User: How can a binder grip a surface where greasy side chains lie among exposed backbone groups and charges, all of which give up water when covered? The target is a type II toxin-antitoxin system toxin of the PemK/MazF family.

Target sequence: MGTAVNRGEIWLAHVGKKRRPVLILTRSEVLEVRDLVTVAEVTTSIRGLTVEVKIDHVVVGLDSPSVINCDGLHTVTQASLTGPIGRASEDVMREVCSAINQAVGC

Starting minibinder, 92 residues: SLIEGYLNISAENKKISVEVVEELEKLAEKEGINVYVSFYAKGKSYKKDKKALKDLKNPRIFVRGKFKSEKQLKEFVEKLKKKGAIVYAQIN

This is the structural model for those sequences.
């Protein structure tokens, strides 16, 4: 069995025909019993929107300046994840929660 | 109780990267530190498998470990740096 998937970690997920970095949002304890995991895409396509959360790409193991796109939420299987490759800080996760609320109208 | 530490590690070249991985394995075994190690390079992620390093120019090494204290984590990091590792560490 693969390594455990934890909230706040950055993994690679297959989206379409390409793997890209994603941030794990689903609570870690739920992932022990659930196949599906909700993720936010991590992208170098930075548009300066309030739903984009900046990350320090060096600290989280990415090669280029990146944002977490909180409009780019996906549900994928745990089997489709490879990694982990990094972890977002607690501060970033709080910003992500706030940005997701904005993105979905809460 | 244990704390979780997360390390993003790189090195100047793959020879040093292999030496860093060997040192982290030795230290983890000696100190009884439970670690998970993965390698990341350009769209791929690998489990701990030194064969994956031989074709990579700038491998990234990710470590998720359970440490007895922040002091143990810091000492672990410093020993890796002495082997040529560039380390960014976070505590959960």

Advisor: In general, it has to cover the nonpolar groups while offering new partners to the polar ones it buries. This binder approaches the toxin with a face built of strands. All structures and outcomes here are computed, and none is measured in an experiment.

User: Each trial builds on the best design so far, beginning with that sequence. Does N8D improve complementarity with the target?

Advisor: No, predicted binding worsens, and the edit is dropped. Binder Asn8, on the first strand, rests against target Val60 and Gly61 and hydrogen-bonds to the backbone of Ile85. The variant cannot be placed reliably, but aspartate may suffer because it lacks the amide's hydrogen-bond donor and brings charge to a fairly nonpolar spot.

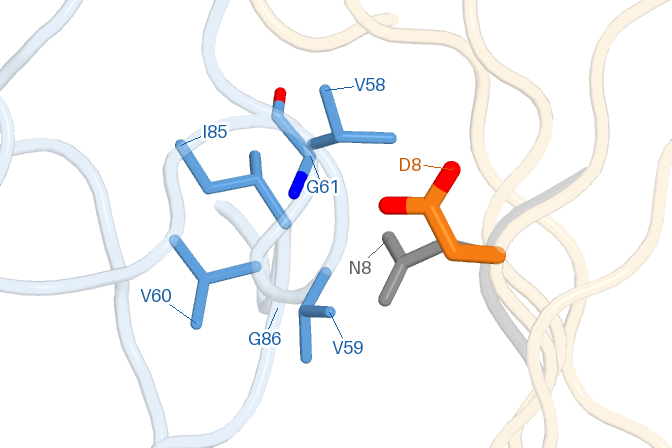
N8D near target Val60, Gly61 and Ile85, with the old side chain gray, the new one orange and target residues blue. In every panel, a dashed line is a polar contact in that particular model; the description keeps to bonds found in a majority of the models.

User: Would you label F62D a gain, a loss or neutral for binding?

Advisor: A large predicted loss, so Phe62 stays. From the binder's fourth strand, its ring lies across target Pro84, Ile85 and Gly86. No dependable arrangement emerges with aspartate, which is probably too small and too polar to cover that stretch.

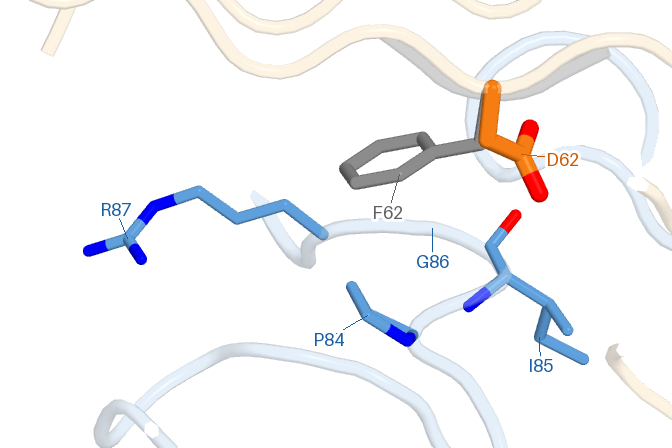
F62D laid onto the earlier design's pose, beside target Pro84, Ile85 and Gly86.

User: Would F62V with R64E be expected to raise or lower binding?

Advisor: Lower it, most likely by a lot, and neither is kept. Besides the Phe62 ring, the fourth strand gives up Arg64, which forms a salt bridge with target Glu9 and a hydrogen bond to the backbone of Ala4. Valine offers less surface and glutamate could repel Glu9, but the new contacts are uncertain and the blame cannot be divided.

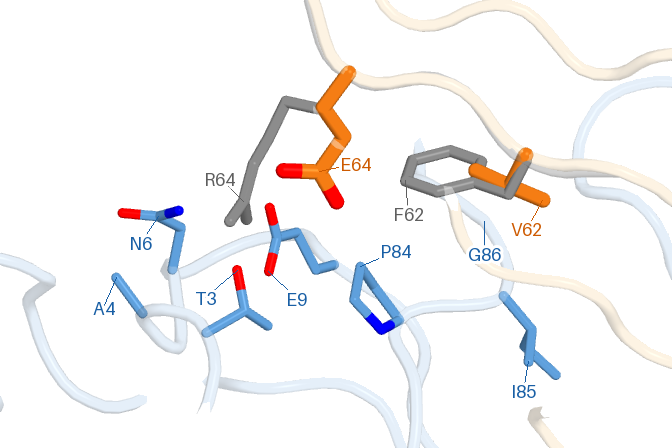
F62V and R64E laid onto the earlier design's pose, with target Ala4, Glu9, Pro84 and Ile85.

User: Weaker or stronger: the binder with Y36R?

Advisor: Neither, as predicted binding is about the same, and the edit is not adopted. Binder Tyr36, on the second strand, touches target Thr3 and Pro84 and hydrogen-bonds to the Gly83 backbone. Arginine retains only the Thr3 contact, and binder Asn8 loses touch with target Gly61. This suggests the tyrosine's contacts are not essential.

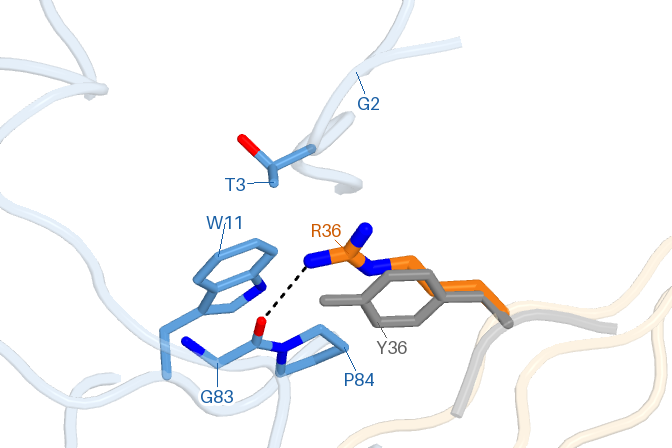
Y36R beside target Thr3, Gly83 and Pro84.

User: What's the verdict on Y40R with R64E?

Advisor: Unfavourable, with far weaker predicted binding, so both are discarded. Binder Tyr40, on the second strand, meets target Leu12 and Ile85, an unlikely home for a charge. The variant has no trustworthy docked position. Because R64E also removes the partner of target Glu9, the cost of Y40R itself is unknown.

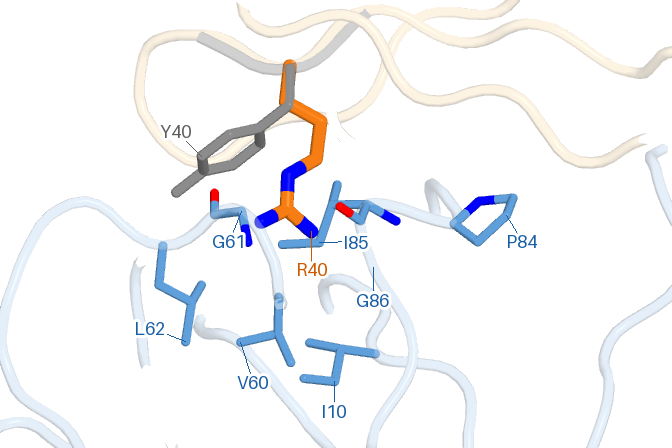
Y40R laid onto the earlier design's pose, near target Gly61, Leu62 and Ile85.

User: Does the Q90E variant lose affinity for the target?

Advisor: Yes, it is predicted to lose affinity, and Gln90 remains. This fifth-strand residue hydrogen-bonds to the backbone of target Arg87, whereas glutamate just leans against target Ser89. The shapes are nearly identical, so the missing donor or the added charge is the likely cause.

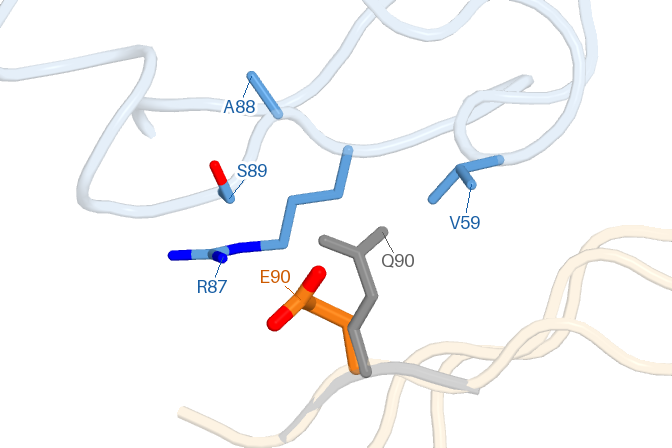
Q90E with target Arg87, Ala88 and Ser89.

User: Does R64Y make the interface more complementary?

Advisor: No, computed binding worsens, so the binder keeps Arg64. Where this variant sits is unclear, but tyrosine cannot form a salt bridge with target Glu9. As a lone edit, it supports the idea that losing arginine contributes to both setbacks involving R64E.

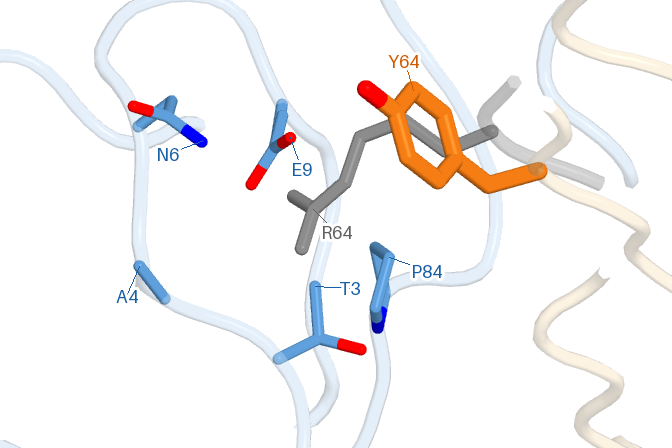
R64Y near target Ala4, Glu9 and Pro84.

User: Gain, loss or neutral: N8Y together with Q90W?

Advisor: A large loss in predicted binding, and neither edit is retained. The binder amides that bond to the target backbone at Ile85 and Arg87 both become bulky rings. Crowding is plausible, though without a reliable model of the complex it remains a guess, and either edit could dominate.

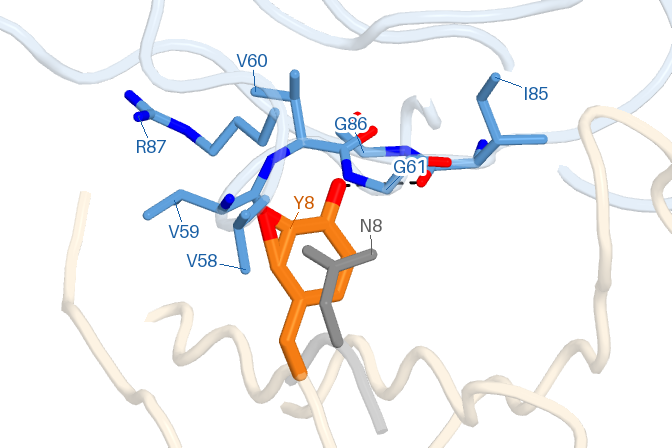
N8Y beside target Val60, Gly61, Ile85 and Arg87.

User: Relative to the best design so far, should N8Q raise or lower binding?

Advisor: It is expected to lower it sharply, so Asn8 stays. Glutamine carries the same amide one carbon farther out, yet yields no convincing bound arrangement. Taken with N8D, this suggests that the fit against target Val60, Gly61 and Ile85 depends on both length and chemistry.

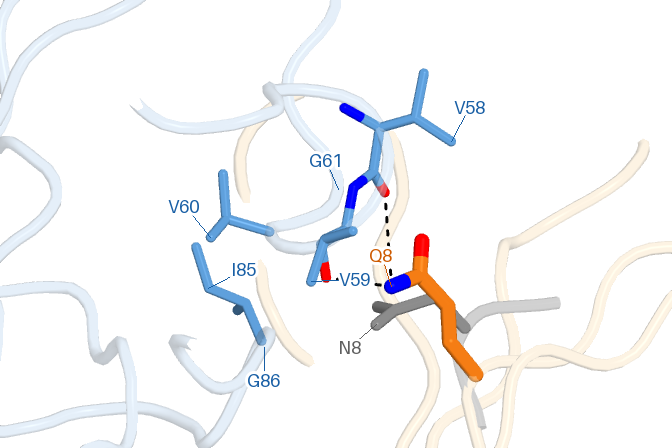
N8Q with target Val60, Gly61 and Ile85.

User: Is the binder with N92Y weaker or stronger?

Advisor: Neither, by prediction, and the edit is left out. Asn92, in the loop ending the binder, hydrogen-bonds to target Arg87. Tyrosine instead lies against target Arg87 and Glu90 and bonds to the Ala88 backbone. Binder Glu4 also pairs with target Arg87, and binder Tyr6 reaches target Glu9. These additions may merely repay the lost bond and the displaced water.

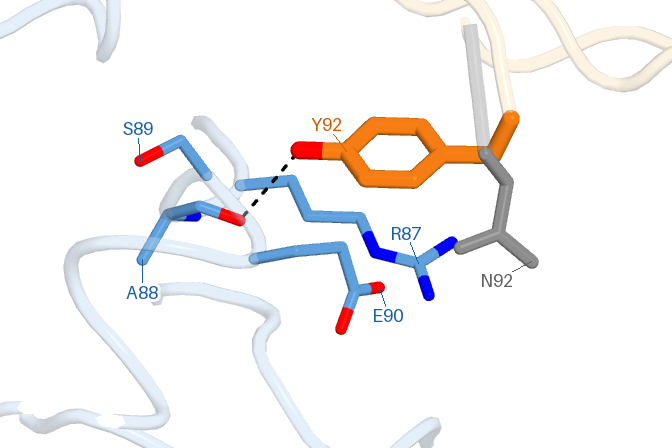
N92Y beside target Arg87, Ala88 and Glu90.

User: What's the verdict on K47S?

Advisor: Favourable: predicted binding improves, making this the best design so far. Neither lysine nor serine at this third-strand position holds a steady contact with the target. However, neighbouring binder Tyr46 gains a hydrogen bond to the backbone of target Gly83, so the benefit may come indirectly, from how the strand settles.

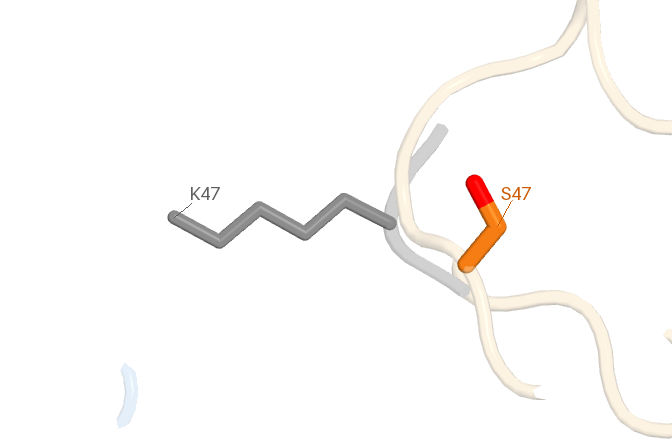
K47S with the old binder laid onto the new pose and no target residue near enough to draw.

User: With K47S carried forward, does I86K cost affinity?

Advisor: No, predicted affinity is roughly preserved, though the edit is not taken up. Binder position 86, on the fifth strand, has no lasting target contact with either side chain. Elsewhere, binder Lys44 gains contact with target Arg19 and Arg20, while binder Gln90 loses a hydrogen bond to the backbone of target Ser89. Those shifts may cancel.

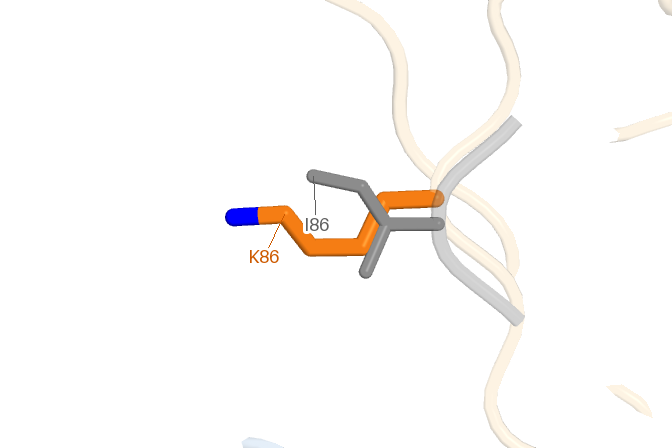
I86K, with no target residue close enough to show.

User: Does Y46A with R60Q improve the fit to the target?

Advisor: No, modelled binding worsens, and both are dropped. Binder Tyr46 covers target Thr82, Gly83 and Ile85, but alanine reaches only Thr82 and loses the Gly83 hydrogen bond. On the fourth strand, replacing Arg60 trades a salt bridge with target Asp63 for simple contact with Gly61. The backbone of binder Lys42 also lets go of Asp63. Either edit could explain the decline.

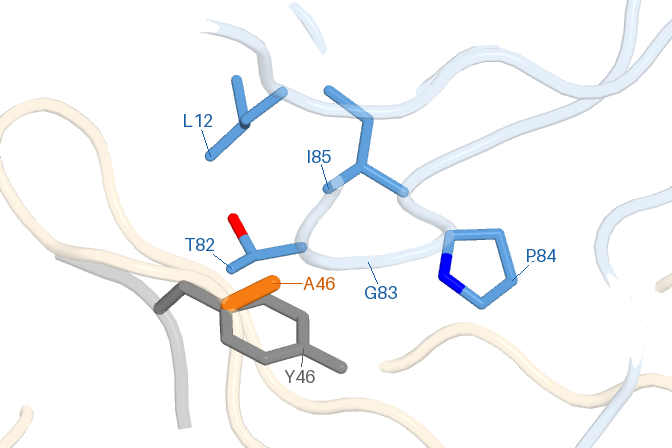
Y46A near target Thr82, Gly83 and Ile85.

User: How would you label Y6F with Y88F: gain, loss or neutral?

Advisor: A predicted loss, so both tyrosines remain. Each ring keeps its partners: target Arg87 for binder position 6 on the first strand, and target Val58 and Val59 for position 88 on the fifth. Those contacts do not explain the result. Removing the hydroxyls may shift the binder, since its Tyr36 and Lys42 lose hydrogen bonds to target Gly83 and Asp63, respectively.

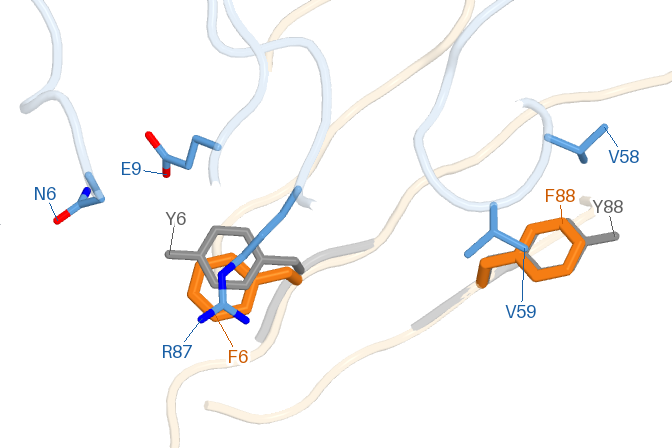
Y6F and Y88F with target Val58, Val59 and Arg87.

User: Would S45V be expected to raise or lower binding?

Advisor: Raise it, most likely, and it joins K47S in the best design so far. Neither side chain steadily touches the target, and binder Lys42 even loses some contact with target Asp63, so the interface offers no explanation. Valine generally favours strands and might steady the binder's third strand.

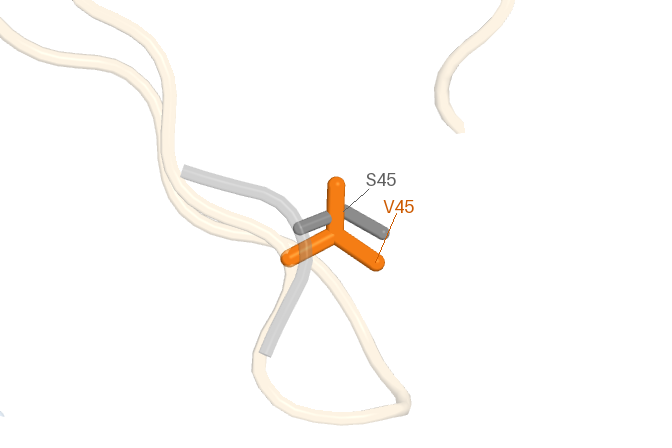
S45V, with no target residue within drawing distance.

User: Weaker or stronger: the binder with Y36D and K44W?

Advisor: Stronger, by prediction, and both are carried forward. Binder Lys44, on the third strand, only grazes target Leu12, Arg19 and Pro21. Tryptophan settles against these plus Leu62 and Ile85, and its backbone hydrogen-bonds to Arg19. Binder Asp36 gives up the old tyrosine's contacts, while binder Tyr40 leaves target Leu12 and bonds to the backbone of Gly61 and Ile85. Filling a largely nonpolar patch plausibly outweighs the losses, but neither edit is tested alone.

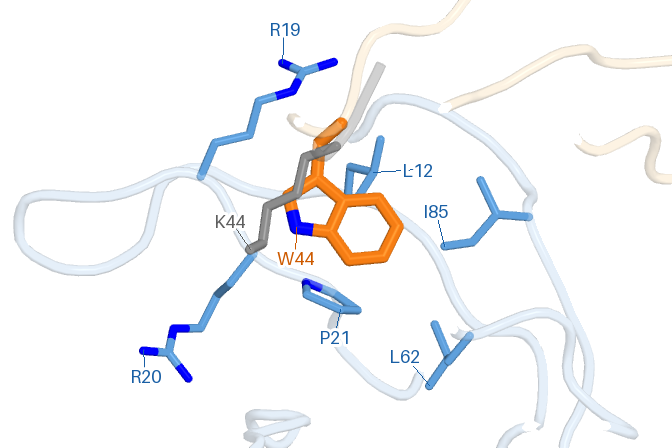
K44W among target Leu12, Arg19, Pro21, Leu62 and Ile85.

User: And the verdict on F62R?

Advisor: Unfavourable, with much weaker computed binding, so Phe62 is retained. Arginine hydrogen-bonds to the target backbone at Gly61 and Ile85 but no longer covers Pro84 and Gly86. Binder Asn8 and Tyr40 lose their own bonds to Ile85. As with aspartate and valine, the likely problem is the missing flat, nonpolar face, here compounded by disturbed neighbours.

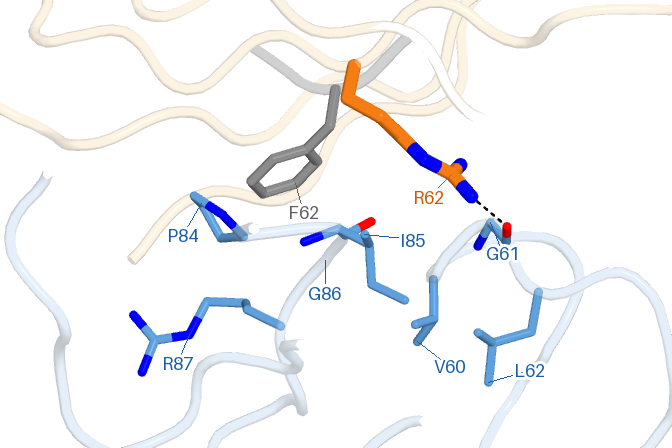
F62R beside target Gly61, Pro84, Ile85 and Gly86.

User: Does the N8E variant lose affinity?

Advisor: Yes, predicted affinity falls, and the edit is set aside. Glutamate touches target Val59 in place of Val60 and Gly61 and lacks the Ile85 backbone bond. Binder Arg60 also loses its salt bridge with target Asp63. Every replacement at this position is consistent with a need for a short, neutral amide.

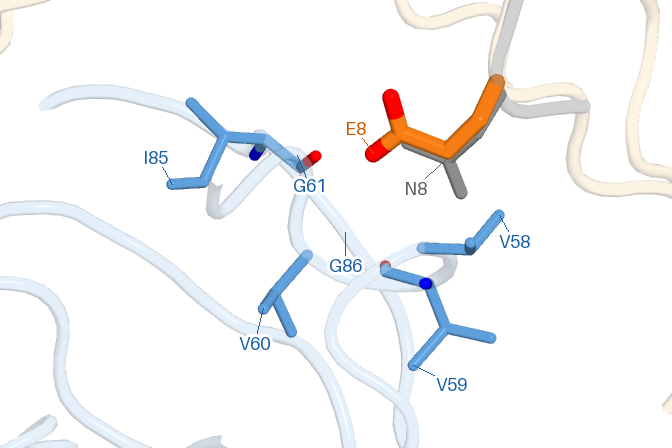
N8E near target Val59, Val60, Gly61 and Ile85.

User: Which design comes out best overall?

Advisor: The one carrying Y36D, K44W, S45V and K47S. It is predicted to bind far better than the start, and its interface is modelled with confidence.

Final sequence: SLIEGYLNISAENKKISVEVVEELEKLAEKEGINVDVSFYAKGWVYSKDKKALKDLKNPRIFVRGKFKSEKQLKEFVEKLKKKGAIVYAQIN

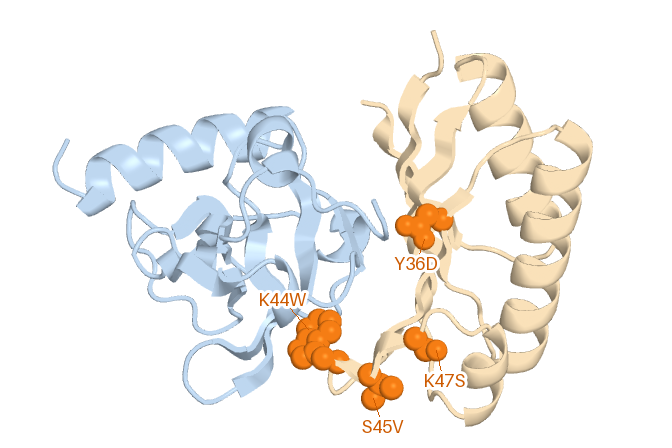
The whole final complex, with the target pale blue, the binder pale orange and side chains that differ from the start as orange spheres.

User: What does this target want from a binder?

Advisor: The predictions favour aromatic cover around target Ile85, supplied by binder Phe62, Tyr40, Trp44 and Tyr46. The evidence is firmest for Phe62, since the others change only in paired edits. They also favour neutral amides facing the target backbone, with binder Asn8 at Ile85 and Gln90 at Arg87. Arginines suit the target's acids: binder Arg64 at Glu9 and, less certainly, Arg60 at Asp63.

Tyrosines at binder positions 6 and 88 fare better than a pair of phenylalanines, and Val45 and Ser47 appear to help indirectly. Positions 36, 86 and 92 tolerate the replacements tried. On the binder, the predictions argue against charge or extra length at position 8, a charged residue in place of the ring at 62, an acid at 90, and giving up the arginine at 64.